Scientist: What surface does the binder cover on this YbaY family lipoprotein from Luteimonas?

Colleague: An exposed strand edge, the largely hydrophobic patch beside it and part of a nearby helix. The structures and binding effects here are all computed, and none is an experimental finding.

Scientist: The target sequence is: MPARPAVLACCLLLAPTGCQSPPPPATNAGLAAAEHAMIRGRATYYEKMLMPSDSVLEVRLLDRDAAAGAPGAVVAAASFTPLSGPPYDFALPYDPARLREGGRYGLGVTLSTPQGEVFFATETPVAVQPGSAATVEFRMLRTTTP

Our first template, a 73-residue minibinder, is: QNFLLMIYKPEVKFSPALLKFLYRQNLRDYRRERRRLSRRQRRRIRRSLRAMRRELRRRGVEVEDDDFDDDDD

Folding the sequences together gives this model.
């Protein structure tokens, strides 16, 4: 019987100082606060090829109103290691406090080998509305880097 | 449901509550998928989990010791 040791049943009862309250339900679906802090996407490619099992999907949430390379232009980023081929379903965490009201955001995504050779990428940022529960579906294009 | 395991980037700032949530979710995902991971993937994910725990502790968030460090490949 595999152990399930670390379920902290008391997390909800702690009202630690101030107002950090209801946090971590350590469970699955239905996490309203977590849903507001995640951007869900489905990235795919149509070429009939397999990436290595150690491939790296890098996802960046970009502020489309910021100058390229400026501080804060990348609002959030994460890398993922896929266990299977496309489509790649991901959830990108971000801090809502870093968003500007009325800001325009998009996703930049690359898929590369473990050695860093980029095979697929989004050509332009994919428009996204942070706070939406909808999954953004998009295609990555084969890169032609020499 | 997801076949993707996240690797934490320390340069990306998260609130303490969000980082704690991510740590617990990533730990759950790791435990569920570890037998399907390569040795290299397990090492990367453990390193990521340790970095998240270290940052939570630096911010004063209590995080229990967990047994994922006991599992060497």

Is Leu18Met harmful or helpful?

Colleague: Helpful, the predictions say, so it enters the template. In the binder's first helix, Leu18 touches target Tyr94, whereas methionine reaches target Ala34, Ala37, Met38 and Pro93. Its flexible chain may fit that nonpolar surface better.

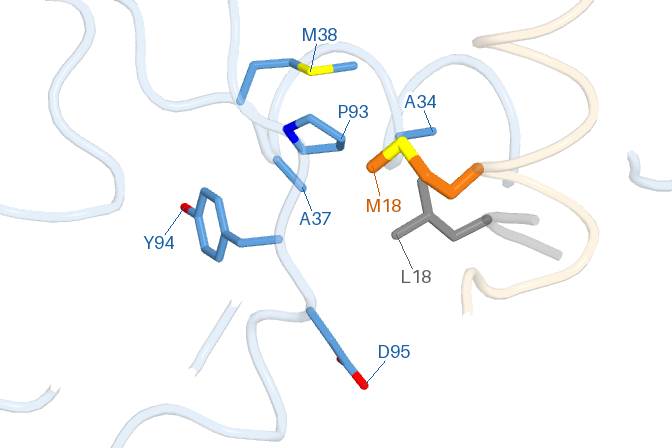
Leu18Met near target Ala34, Met38 and Pro93, with the old side chain gray, the new one orange and target residues blue. In every panel, a dashed line is a polar contact in that particular model; a bond that most other predictions lack is treated as absent in the text.

Scientist: Would I regret ordering Phe14Ser/Phe21Leu/Leu22Val/Arg59Ser?

Colleague: Probably; predicted binding gets worse. Binder loop residue 14 loses target Pro93, and helix residue 21 loses target Ala34 and Met38. Val22 still meets Pro93, and position 59 has no steady contact either way. Lost hydrophobic coverage is plausible, though no single mutation can be blamed.

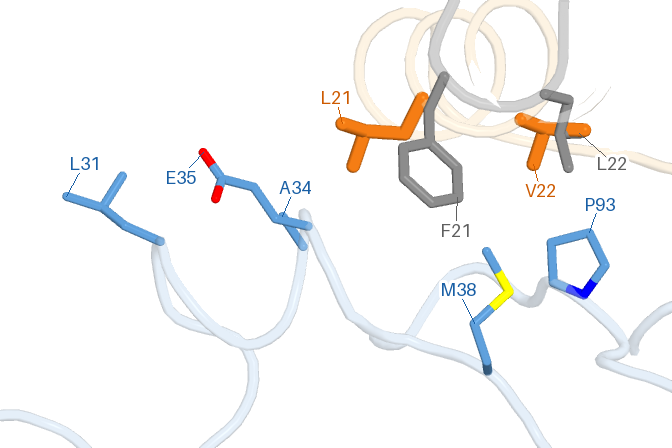
Phe21Leu and Leu22Val near target Ala34, Glu35, Met38 and Pro93.

Scientist: Does Glu62Asp make it bind better?

Colleague: No, computed binding stays about the same, so the template stands. Neither acid at this loop position holds a steady target contact.

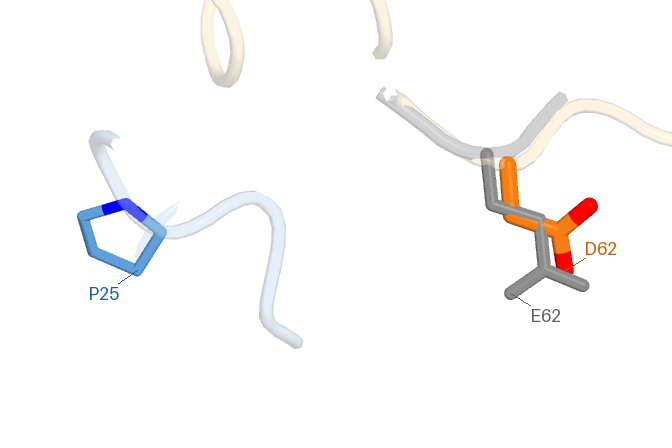
Glu62Asp with target Pro25.

Scientist: I'm worried Leu4Ala/Ala17Gly/Leu22Gln/Gln41Arg might wreck binding. Should I be?

Colleague: Yes, it's predicted to be far worse, with no reliable placement on the target. In the template, binder Leu4 lies against a patch including target Phe80 and Phe90, Ala17 touches target Gly30, Leu22 covers target Pro93, and Gln41 hydrogen-bonds to target Ser53's backbone. Their individual contributions can't be separated.

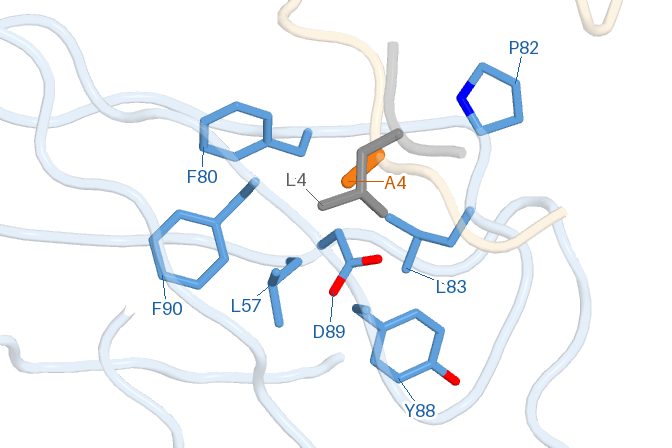
Leu4Ala near target Phe80, Pro82, Tyr88 and Phe90.

Scientist: Leu22Met: keep or toss?

Colleague: Either; predicted binding hardly changes, and leucine stays. Both side chains reach from the first helix to target Pro93, so similar size and hydrophobicity seem sufficient.

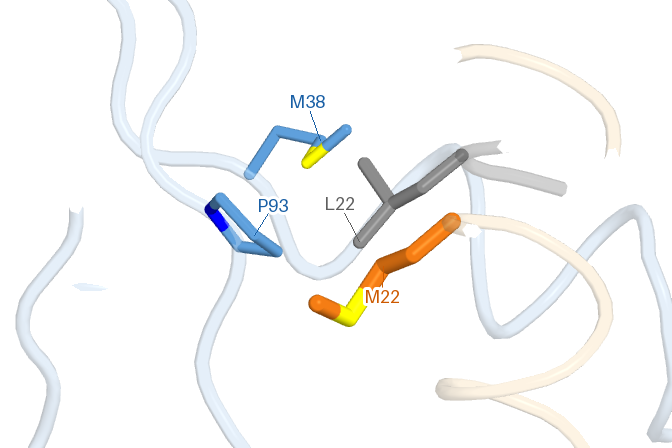
Leu22Met beside target Met38 and Pro93.

Scientist: Does Asn26Ala hurt or help?

Colleague: It's predicted to help, and joins the template. Neither residue makes steady target contact, although binder Lys9 regains target Ala77 and Ala78. Alanine may stabilize the first helix, but the contacts don't establish a cause.

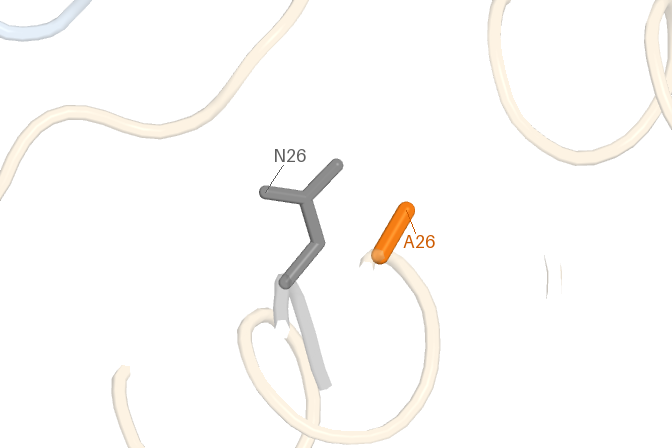
Asn26Ala, with no target residue close enough to draw.

Scientist: Is Arg59Gln something I'd regret ordering?

Colleague: Not really; modelled binding is about unchanged, and the template stays put. This position in the second helix has no steady target contact, with or without its charge.

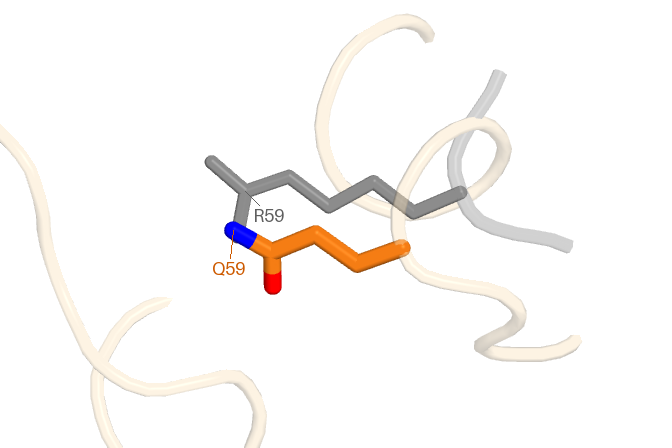
Arg59Gln, with no target residue near enough to show.

Scientist: Quick question: does Gln41Leu improve binding?

Colleague: No, it's expected to bind worse. From the second helix, glutamine hydrogen-bonds to target Ser53's backbone. Leucine keeps contact with target Asp54 and adds Thr81, but can't make that bond, which may explain the cost.

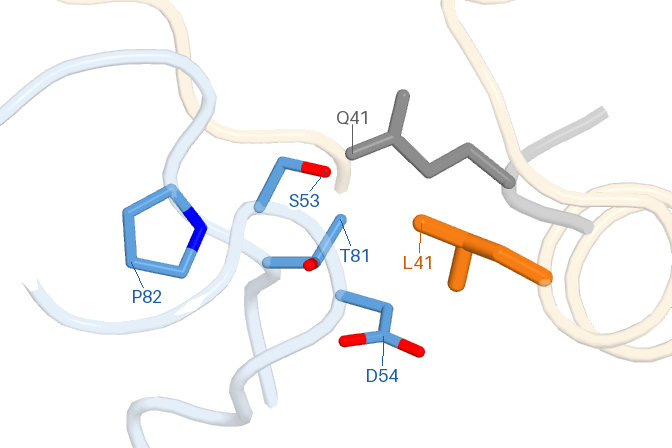
Gln41Leu beside target Ser53, Asp54 and Thr81.

Scientist: Should I worry about Leu22Trp?

Colleague: Yes, predicted binding drops sharply. Tryptophan keeps target Pro93 and adds Met38, but binder Met18 loses Pro93. Since methionine is tolerated at 22, I suspect the bulky ring crowds its neighbour.

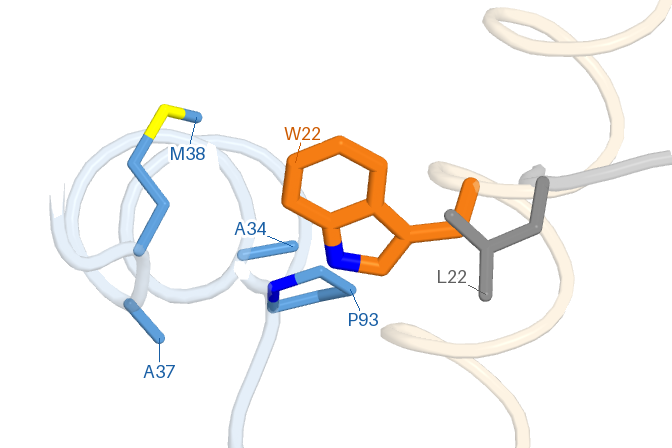
Leu22Trp near target Met38 and Pro93.

Scientist: Keep or toss Met18Arg?

Colleague: Toss; computed binding worsens. Arginine gives up target Pro93 for a salt bridge to target Asp95 and a hydrogen bond to Ala34's backbone. Those may not repay the cost of moving a charge from water into a largely nonpolar site.

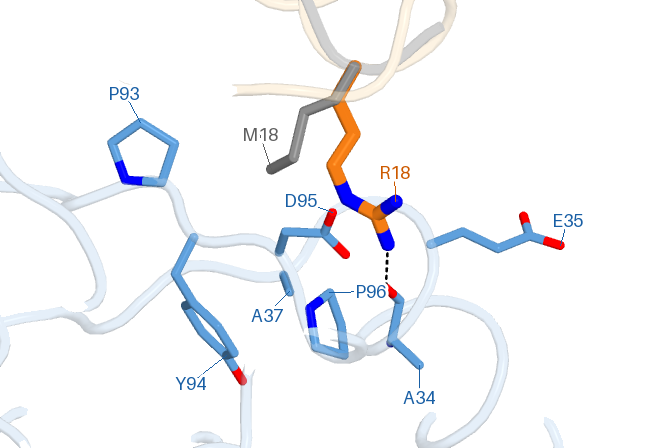
Met18Arg near target Ala34, Pro93 and Asp95.

Scientist: Is Met18Leu/Phe21Glu/Arg59Gln/Glu64Asp harmful or helpful?

Colleague: Helpful, by prediction, and the whole set enters the template. Binder residue 18 trades target Pro93 for Ala34 and Asp95, while residue 21 moves from target Met38 to Gly30. Binder Ser15 gains a backbone hydrogen bond to Asp95. Positions 59 and 64 still lack steady contacts.

Scientist: Even though methionine beat leucine earlier?

Colleague: Yes, so the preference may depend on its neighbours. Arg59Gln alone makes little difference, and I can't credit any one mutation.

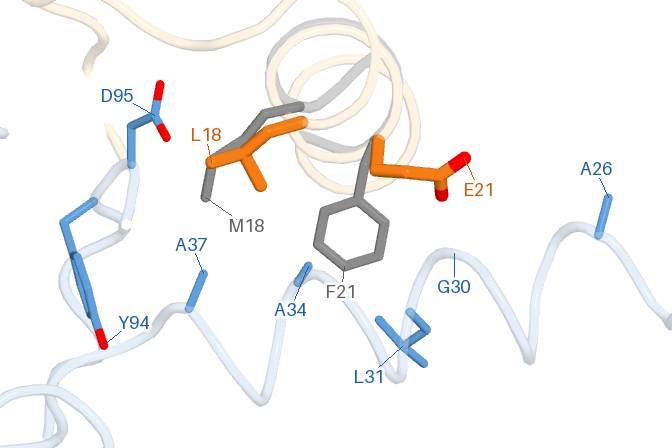
Met18Leu and Phe21Glu near target Gly30, Ala34 and Asp95.

Scientist: Would I regret Leu4Trp?

Colleague: Probably; modelled binding weakens. Leucine, in the loop before the binder's strand, touches target Phe80, Leu83 and Phe90. Tryptophan meets Phe80 and Asp89 instead, and the binder shifts, with its Leu18 losing target Ala34. The ring may be too large to sit there.

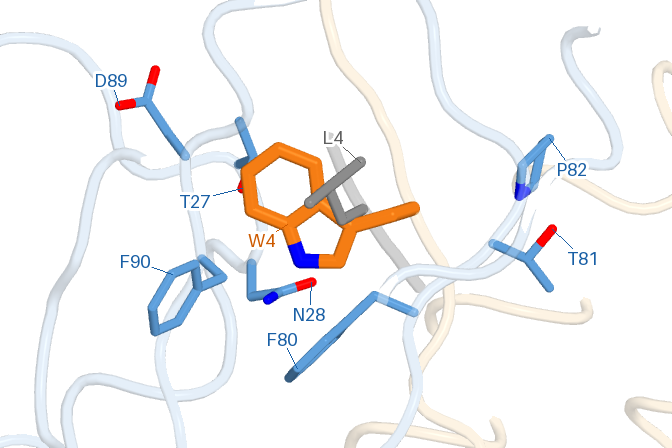
Leu4Trp near target Phe80, Asp89 and Phe90.

Scientist: Does Leu4Val make it bind better?

Colleague: No, predicted binding is about level, and leucine remains. Valine retains only target Phe80, while binder Phe3 picks up target Pro82. Leucine's full reach seems dispensable.

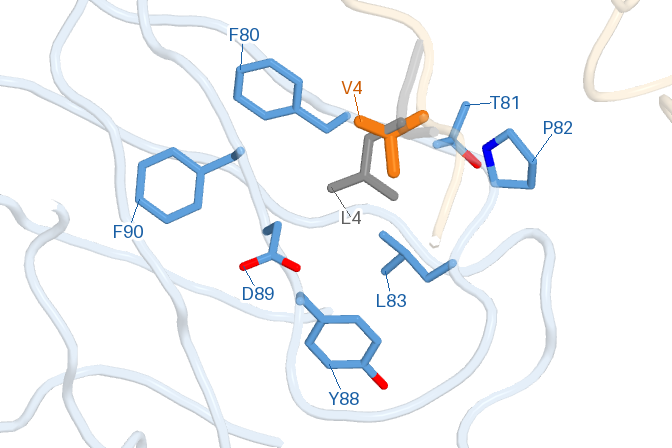
Leu4Val near target Phe80 and Pro82.

Scientist: I'm worried Phe14Leu might spoil binding. Should I be?

Colleague: No, the predictions suggest it leaves binding alone, so the template keeps phenylalanine. Both residues cover target Pro93 and Tyr94, suggesting that this loop position doesn't require an aromatic ring.

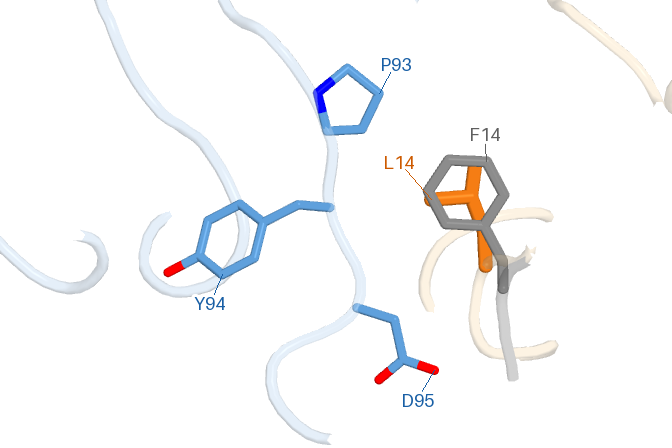
Phe14Leu beside target Pro93 and Tyr94.

Scientist: Leu4His: keep or toss?

Colleague: Either; computed binding is similar, and the template is unchanged. Histidine keeps target Phe80 and Leu83, loses Phe90, and hydrogen-bonds to the backbones of target Pro82 and Asp89. Those bonds may offset the lost hydrophobic contact.

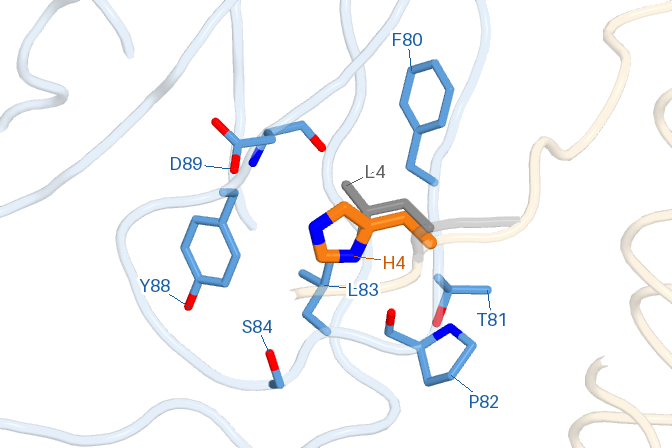
Leu4His near target Phe80, Pro82, Leu83 and Asp89.

Scientist: Is Ile7Ser/Leu18Met/Leu22Asn/Arg28Phe helpful or harmful?

Colleague: Very harmful, the predictions say, and no dependable binding position emerges. In the template, binder Ile7 pairs with target Ser79 and touches Thr81, Leu18 meets target Ala34 and Asp95, Leu22 covers target Pro93, and Arg28 has no steady contact. Making 7 and 22 small and polar may remove important packing, but neither change is isolated.

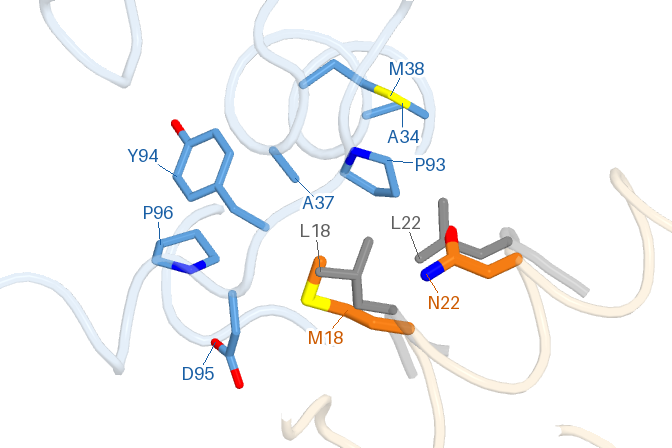
Leu18Met and Leu22Asn near target Ala34, Met38 and Pro93.

Scientist: Would I regret ordering Leu5Ala/Met6Phe/Lys13Ile/Ile45Ala?

Colleague: Very likely; predicted binding is far worse. Yet on the binder's strand, Ala5 keeps the backbone bond to target Thr81, and Phe6 keeps methionine's partners, target Ala78, Phe80 and Pro93. Ile13 rests on target Arg98, which lysine only grazes, and residue 45 loses its faint touch on Thr81. Elsewhere, binder Leu4, Phe14 and Arg44 lose contacts. Poorer fit is possible, but the contacts don't clearly explain so large a drop.

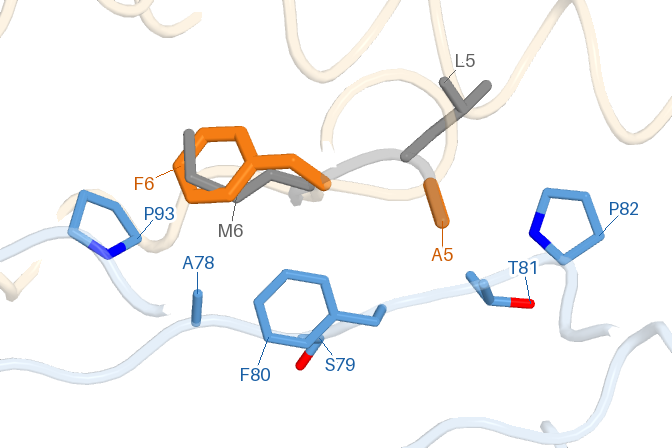
Leu5Ala and Met6Phe near target Ala78, Phe80, Thr81 and Pro93.

Scientist: Which candidate is best overall?

Colleague: The one carrying Phe21Glu/Asn26Ala/Arg59Gln/Glu64Asp relative to the start, with leucine restored at 18. It's predicted to bind far better than the starting design, through a confidently modelled interface.

Its sequence is: QNFLLMIYKPEVKFSPALLKELYRQALRDYRRERRRLSRRQRRRIRRSLRAMRRELRRQGVEVDDDDFDDDDD

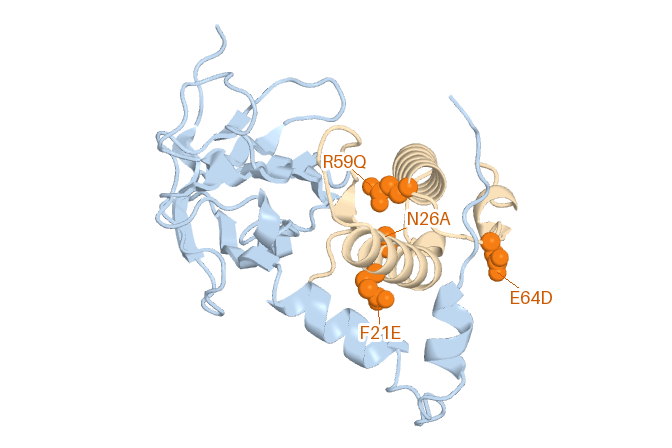
The final complex, with the target pale blue, the binder pale orange and side chains that differ from the start as orange spheres.

Scientist: So what does this target want from a binder?

Colleague: The predictions favor a short strand whose Leu5 and Ile7 pair with the backbone of target Thr81 and Ser79. Around it, binder Leu4 and Met6 cover target Phe80, binder Met6, Phe14 and Leu22 surround target Pro93, and binder Lys9 forms a salt bridge with target Glu58.

Moderate size suits binder position 4, where leucine, valine and histidine fare alike. Position 14 takes phenylalanine or leucine, and 18 and 22 take leucine or methionine, with the choice at 18 apparently depending on context. Alanine is preferred to asparagine at 26, and glutamine to leucine at 41. The predictions argue against tryptophan at 4 or 22, arginine at 18, and shrinking several hydrophobic interface residues at once.